Side-chain changes in a minibinder against an FAD-binding domain-containing protein

The target is an FAD-binding domain-containing protein from Hyphomicrobiales.

Target sequence: MTLNGNEPSRSRDIIVVGAGIAGLALTRQLVSRNFDVVTLERRNEIVDAGLAINLPGNAIAALNELGLQEQVAAAGTPVLKRQYRTDTDRLLFEIDEERFWGRENLPRCLRRSELATILLEGIPHDTIKRRADVASIFSGDDHVEVKTTDGELLRAKYLIGADGVFSTVREMTLSASTTSRSLLAQSSWRFIAKNPGVHCWTIWMGRQAMVLLIPVGRDDVYCWATVTDDREEPISINSLVQRTEKFPLAPRRVLEEALSDPARIHLSPIDEIDLPRWGRGRTVLIGDAAHATAPVWAQGAALALEDSLVLSDLLVKNEDGSDLAEHFTQLRRSRVRHVKEMTDRTAKVSHLPVALRNLLFPLLGPLSYKNTYGPLKRSFR

Starting binder sequence: DDEEIDRAIEKILEWLERFSRRSGHRLVRRVIRLIVWVLELVFGPDILDRDSEAMKKFRRMVRRYD

Predicted structure:
């Protein structure tokens, strides 16, 4: 049964749902390879001014393959070192990111709006339909149809879900059970604030909370924070404040600034997606829609960028009638599984008694970093 | 790498020796079990079979409190 509605004006090659990092990277790649693409974004603006993104070396490698090396280097703040500290500001261990990744793949932190602007360059203005919310999806033998909430009907050979952890495409096409809550913590607080004097990627880990600050731009930091002992409690900003009262001044000042303007705080669950296949029929899922995980290793954008490049290559080689979703899953499954396994290990270790954690992190932390990121230095395609 | 693993084991042993002098037997055993669990998590289940002087000493510590 097909969707009822107006006749589509033309059948396209690909419909992409979502204009976040995954959707933009894929759209850019497909346009450059002469696919007839339409990308649907439910929001009017593609700007997350209150958020930033930490790009580890494999994310930088993917952006370099997209031809964006110069733009990312100009906009991004280098992440030269990571420091892991106790809630009393004692250094547990430090990672030299530049030595590990080299200059070509040096990790960086950018505002999400800056990265979105960079990815938008080269995409024709009419490729992305804003305020376009998906109401229904039909998947036939040789095409897909999407109907928007305002009644527009679109037809294409393939549908790509790049619409994040709460993906509408996933729900409508797979009928899959939804997200699961991370082993690390129930939710996270994310925002940008004035830099209180932090010089590098720095995390403070207490008994009940963790606060990460990453310099972004000249004068700001990106903050990611979570509460680790809250499985029985409703999530609130007060719970974070209470658990960080004895943290050093730098993270406390950042949290105090955020409380004076709470509208800037992005408080969201830390949800994960675990699917045996990342699509069905003529529908494929990429990025968080397919395999969201806790951001411990900052791999969300990295895997999404890699997904966009791998799927673009696969679409160029694709023969009609082949199982695109299965082929894509087979190509990406091992690398995603590695990230998920390393994330689960870190989550489990983070719940150790603090004294034992503080003993083991200086000794095993650098090795755990190498075990996680070492395999990710290998080419993803 | 291999040298880093053995250095980490040696430092864990140094800490355990100090900890054992000021803690009861049951608590020390529990802490050792947690440390073994973490080592296996980070390095795999075969880590305790490692052929090094550091690991031989660590295995003796494990047996002492087993």
């Amino acid at each position: 049964m097909t969707l009822n509605g107006n006749e589509p004006s033309r059948s396209r090659d690909i419909i992409v749902v979502g204009a976040g990092i995954a959707g933009l990277a894929l759209t850019r790649q497909l346009v450059s390879r002469n696919f007839d693409v339409v990308t649907l974004e439910r929001r009017n603006e593609i700007v997350d001014a209150g958020l930033a993104i930490n790009l580890p070396g494999n994310a930088i490698a993917a952006l370099n393959e997209l031809g964006l090396q110069e733009q990312v280097a100009a906009a991004g703040t280098p992440v030269l070192k990571r420091q892991y500290r106790t809630d009393t500001d004692r250094l547990l261990f430090e990672i030299d990111e530049e030595r590990f990744w080299g200059r070509e793949n040096l990790p960086r932190c950018l505002r999400r709006s800056e990265l979105a602007t960079i990815l938008l360059e080269g995409i024709p203005h009419d490729t992305i339909k804003r305020r376009a919310d998906v109401a229904s999806i039909f998947s036939g033998d040789d095409h897909v149809e999407v109907k928007t909430t305002d009644g527009e009907l679109l037809r294409a050979k393939y549908l790509i879900g790049a619409d994040g952890v709460f993906s509408t495409v996933r729900e409508m096409t797979l009928s899959a059970s939804t997200t699961s809550r991370s082993l690390l913590a129930q939710s996270s607080w994310r925002f940008i604030a004035k830099n209180p004097g932090v010089h590098c990627w720095t995390i403070w880990m207490g008994r009940q909370a963790m606060v990460l600050l990453i310099p972004v731009g000249r004068d700001d930091v990106y903050c990611w924070a979570t509460v680790t002992d809250d499985r029985e409690e409703p999530i609130s900003i007060n719970s974070l404040v209470q658990r960080t009262e004895k943290f050093p001044l730098a993270p406390r000042r950042v949290l105090e600034e955020a409380l004076s303007d709470p509208a800037r705080i992005h408080l969201s669950p830390i949800d994960e997606i675990d699917l045996p296949r990342w699509g069905r029929g003529r529908t494929v899922l990429i990025g968080d829609a397919a395999h969201a995980t806790a951001p411990v290793w900052a791999q969300g954008a990295a895997l999404a960028l890699e997904d966009s490049l791998v799927l673009s290559d696969l679409l160029v080689k694709n023969e009609d009638g082949s199982d695109l979703a299965e082929h894509f899953t087979q190509l990406r499954r091992s690398r995603v599984r590695h990230v998920k396994e390393m994330t689960d290990r870190t989550a489990k270790v983070s719940h150790l008694p603090v004294a034992l954690r503080n003993l083991l992190f200086p000794l095993l932390g650098p090795l755990s970093y190498k075990n996680t990121y070492g395999p990710l230095k290998r080419s993803f395609r | 790498d291999d040298e880093e693993i053995d250095r980490a084991i040696e430092k864990i042993l140094e800490w355990l020796e100090r900890f054992s002098r000021r803690s009861g037997h049951r608590l020390v055993r529990r802490v050792i079990r947690l440390i073994v669990w973490v080592l296996e998590l980070v390095f795999g289940p075969d880590i305790l079979d490692r052929d090094s002087e550091a690991m031989k000493k660590f295995r003796r510590m494990v047996r002492r409190y087993d």

All structures and binding outcomes described here come from prediction, and none has been measured.

The first mutant combines L34M, W37M and L41N in the binder's second helix. In the starting design, the initial baseline, L34 rests on target L356, W37 lies against target K348 and L352, and L41 touches target R345 and hydrogen-bonds to it through the backbone. Predicted affinity rises, and this mutant becomes the baseline. M34 keeps L356 and also reaches target L352 and P353, M37 retains L352, and N41 preserves the interactions with R345. Flexible methionines may fit this nonpolar patch well, and asparagine may suit a charged neighbor, but the three effects cannot be separated.

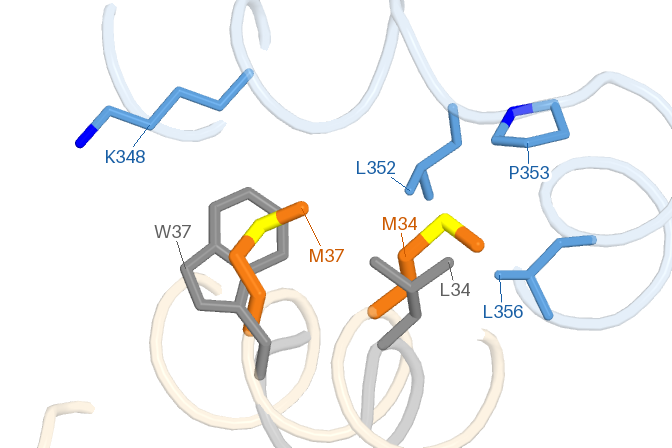
Binder changes L34M and W37M near target K348, L352, P353 and L356, with old side chains in gray, new ones in orange and target residues in blue. The close-ups each come from a single predicted structure, whose polar contacts are dashed; some don't hold up in repeat predictions, and the text doesn't count them.

I35V shortens a second-helix residue that sits against target L356. Predicted affinity holds about steady, and I35 stays. The valine only grazes L356, while binder I12 picks up target L364, which may offset the loss.

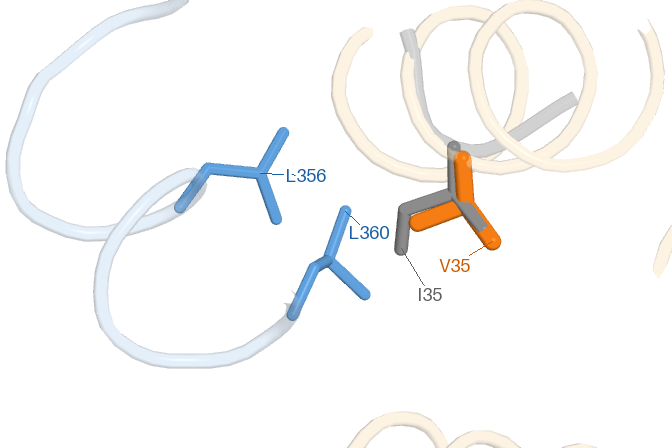
Binder change I35V beside target L356 and L360.

V42A lies near the end of the same helix, where the valine contacts target L364 and forms a backbone hydrogen bond with target N371. Predicted affinity falls, so the baseline keeps V42. Alanine preserves the hydrogen bond but no longer reaches L364, suggesting that the nonpolar side chain contributes something the backbone alone cannot supply.

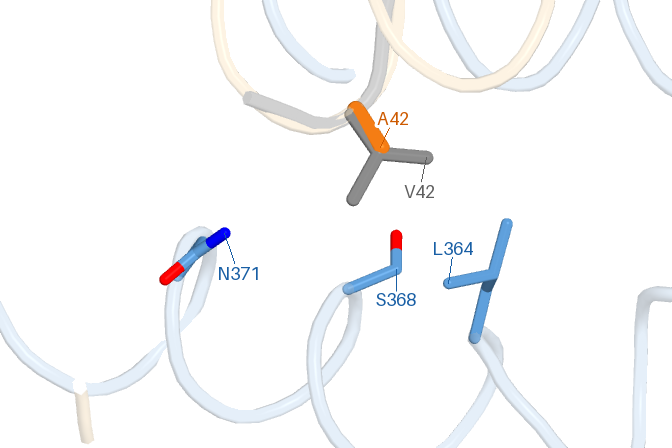
Binder change V42A with target L364, S368 and N371.

F43L replaces the adjacent aromatic residue, which lies across target L364 and L367. The result is a rise in predicted affinity, and L43 is carried forward. Leucine keeps only L367, but binder I5 and V42 now also meet L367, and binder I12 gains contact with target L363. Removing the rigid ring probably lets both binder helices settle more closely against the target's leucines.

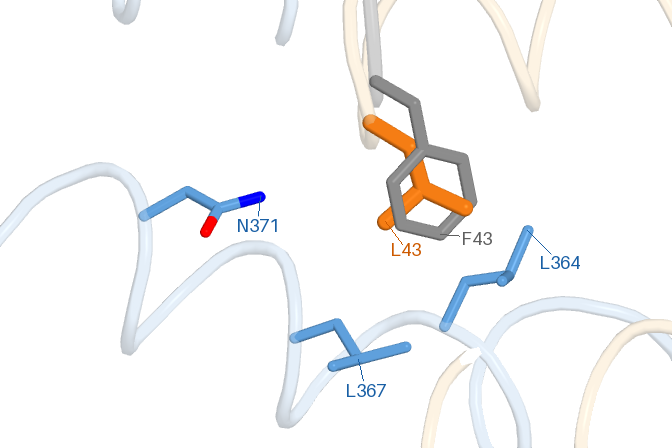
Binder change F43L with target L364, L367 and N371.

The next mutant pairs R26A with V38A, both in the second helix. R26 has no lasting contact with the target, whereas V38 touches target V349, L352 and L360. Predicted affinity rises, and both changes enter the baseline. A26 remains away from the interface, A38 retains only V349, and binder V42 gains contact with target L364. A smaller residue at 38 may allow a closer approach, though an indirect effect of R26A could also be responsible.

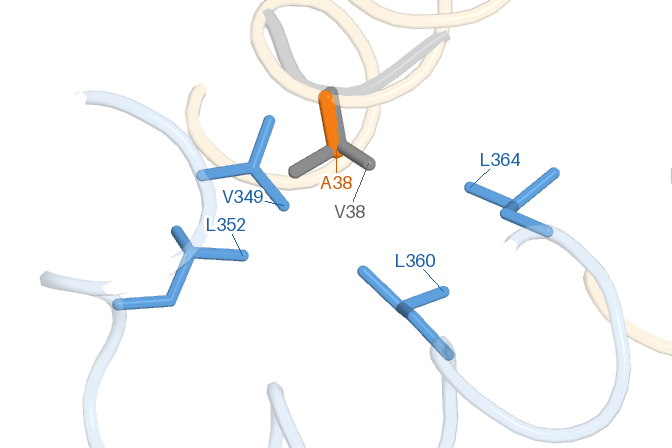
Binder change V38A among target V349, L352, L360 and L364.

I35V is now tested on this baseline, where the isoleucine contacts both target L356 and L360. There is little change in predicted affinity, and I35 is retained. Valine holds L356 and gives up L360, while binder I12 again gains target L364. Either branched nonpolar residue appears adequate here.

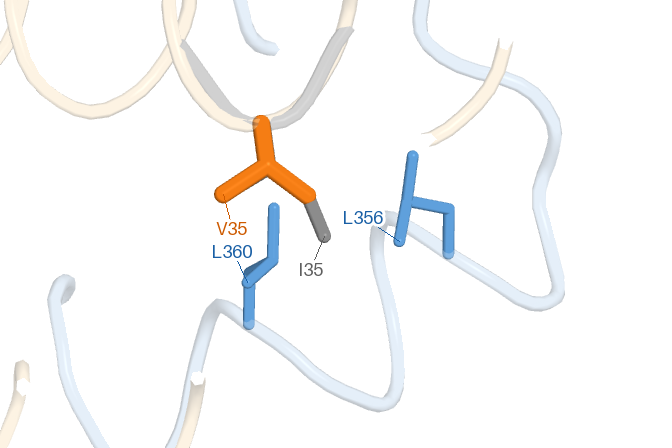
Binder change I35V in the updated baseline, with target L356 and L360.

V42W puts a large ring in place of a valine that now contacts target L364, L367 and S368, with its backbone hydrogen bond to target N371. Predicted affinity falls, and the change is discarded. Tryptophan keeps S368 and the hydrogen bond, but trades the two leucines for target V349 and F361, while binder L43 picks up L364. Since alanine also lowers predicted affinity, the site seems to favor a medium-sized side chain that stays against L364.

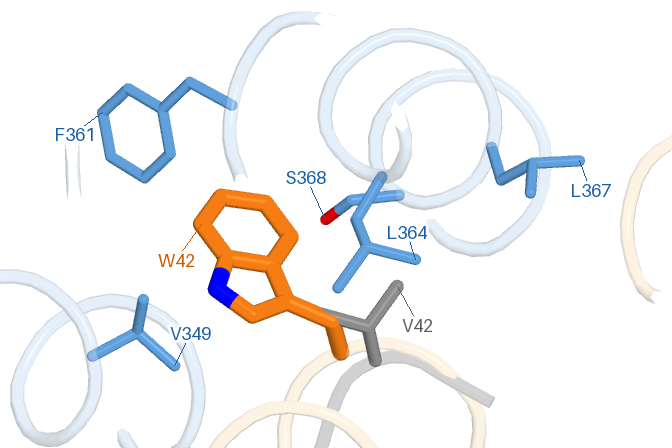
Binder change V42W with target V349, F361, L364, L367 and S368.

A8G, A38G and N41D are introduced together. A8, in the first helix, lightly brushes target L363, L364 and L367, while A38 contacts target V349 and N41 contacts target R345. Predicted affinity falls sharply, leaving the baseline as it was. G8 skims only L363, G38 loses V349 and just grazes L364, and D41 stays against R345 without a salt bridge. Binder I12 gains target L359 and binder L43 gains L364, but binder E4 and I5 lose L367, and binder K11 loses L363. Glycine tends to destabilize helices, which could explain the first helix's looser hold, although no single change can be blamed.

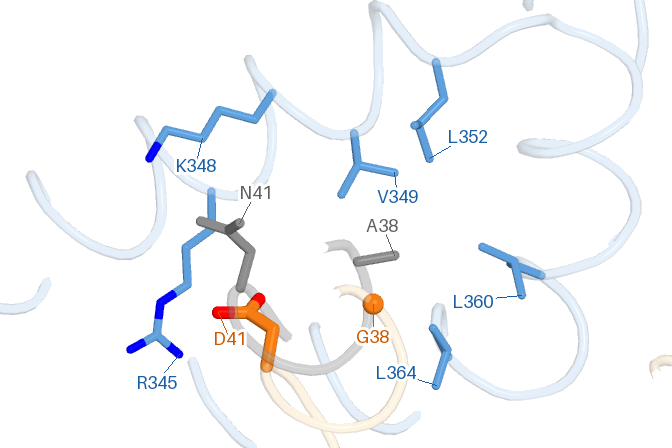
Binder changes N41D and A38G with target R345, K348, V349, L352, L360 and L364.

Another mutant combines I5V, A8S and N41L. In the baseline, I5 leans on target L367, A8 makes its faint contacts with the target's leucines, and N41 lies against target R345. A large fall in predicted affinity follows, and none of the three is kept. V5 hardly reaches L367, and S8 presses on target L363. L41 touches R345, hydrogen-bonds to it through the backbone and extends to target K348 and V349, while binder V31 gains target L356. These added contacts do not explain the decline. Weaker packing at position 5 and a polar hydroxyl beside leucines are plausible costs, but neither is tested alone.

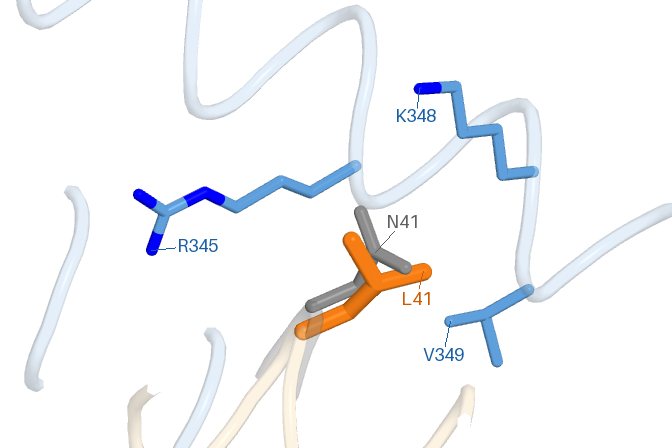
Binder change N41L with target R345, K348 and V349.

E4D and V31I alter one residue in each of the two helices. E4 touches target L367 and forms a salt bridge with target K370, and V31 is in marginal contact with target L356. Predicted affinity is essentially unchanged, so the baseline stands. The shorter D4 keeps the salt bridge but loses L367, and I31 remains at the fringe of L356. Unless the two changes cancel, side-chain length seems to matter little at position 4 while the charge pair survives.

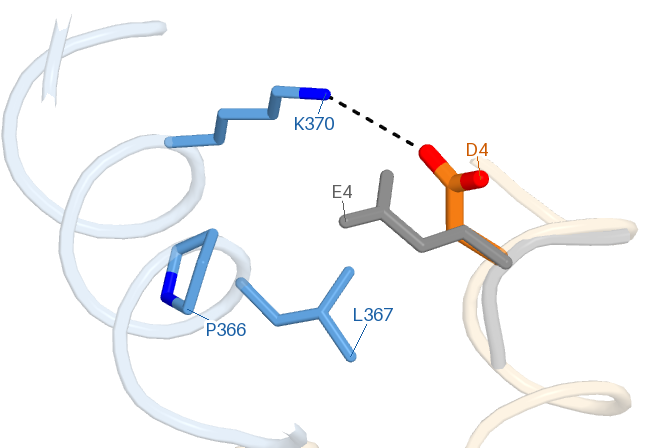
Binder change E4D with target P366, L367 and K370.

The following mutant carries A8G, I12V and A38L. A8 is in light contact with target L363, L364 and L367, I12 rests on target L360 and L363, and A38 meets target V349. Predicted affinity falls steeply, and the mutant is set aside. G8 only brushes L363, and V12 makes faint contact with target L356 and L360. L38 keeps V349 and adds target L352, which binder M37 loses. Binder L43 gains L364, but binder E4 loses L367 and binder K11 loses L363. Trimming the first helix while enlarging position 38 may disturb how the helices sit together on the target, though the individual contributions are unknown.

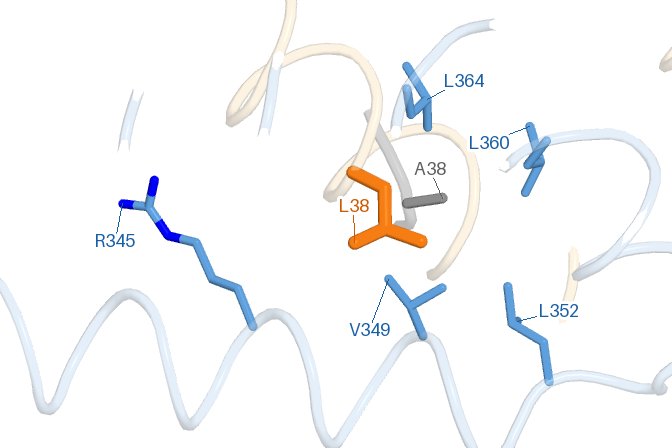
Binder change A38L with target R345, V349, L352, L360 and L364.

D1G removes the side chain at the binder's N-terminus, a loop residue that just grazes target L367. Predicted affinity stays about level, and D1 remains. Glycine makes no persistent target contact, so the original touch probably contributes little.

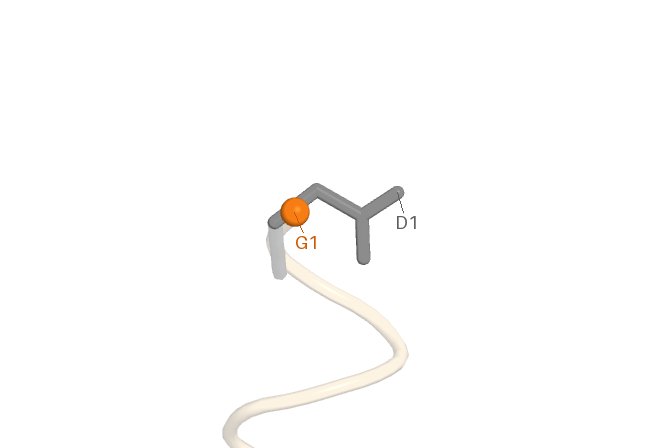
Binder change D1G, with no target residue close enough to be drawn.

E4Y, N41D and G44M make up the next mutant. E4 contacts target L367 and pairs with target K370, N41 lies against target R345, and G44, in the loop after the second helix, skims R345. Predicted affinity falls by a wide margin, and the baseline is kept. Y4 lies on target L363, P366 and L367 and hydrogen-bonds to the backbone of target P362 and L363, but the salt bridge is gone. D41 touches R345 and hydrogen-bonds to it through the backbone, M44 finds no stable partner, and binder V42 loses L367. The lost charge pair may matter, as may the aspartate at 41 or the loss of a flexible loop glycine.

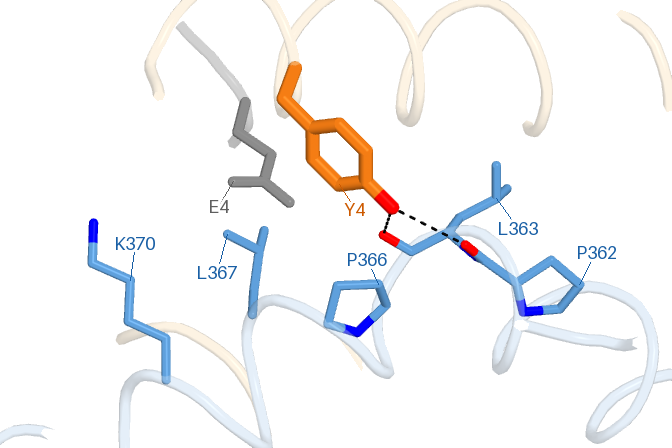
Binder change E4Y with target P362, L363, P366, L367 and K370.

The best design overall carries R26A, L34M, W37M, V38A, L41N and F43L. Its predicted affinity is far above that of the starting design, and its interface is modelled with confidence.

Final binder sequence: DDEEIDRAIEKILEWLERFSRRSGHALVRRVIRMIVMALENVLGPDILDRDSEAMKKFRRMVRRYD

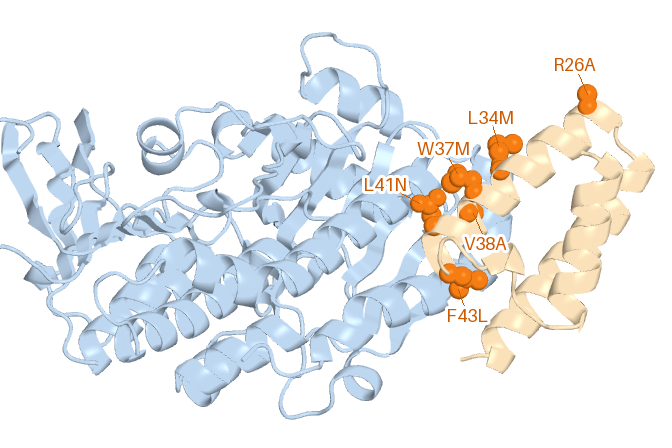
The whole final complex, with the target in pale blue, the binder in pale orange and side chains that differ from the start as orange spheres.

The predictions favor a binder that covers the target's leucine-rich helical surface with mostly medium-sized nonpolar side chains. On the binder's first helix, I5, K11, I12 and W15 together cover target L359, L360, L363 and L367. On the second, M34, I35, M37 and L39 span target K348, L352, P353, L356, L360 and L364, and valine serves about equally well at 35. The clearest single-position preferences are valine over alanine or tryptophan at 42, and leucine over phenylalanine at 43. Combined changes give less certain support to alanine at 8 and 38, asparagine at 41 beside target R345, and an acidic residue at 4 facing target K370.

The predictions also disfavor combinations that place glycine in these helices, serine at 8, valine at 5 or 12, leucine at 38, aspartate or leucine at 41, or tyrosine at 4 with methionine at 44, although none of these changes is assessed alone. Extra contacts from a larger side chain do not reliably raise predicted affinity, and the favored designs keep both helices seated on the target.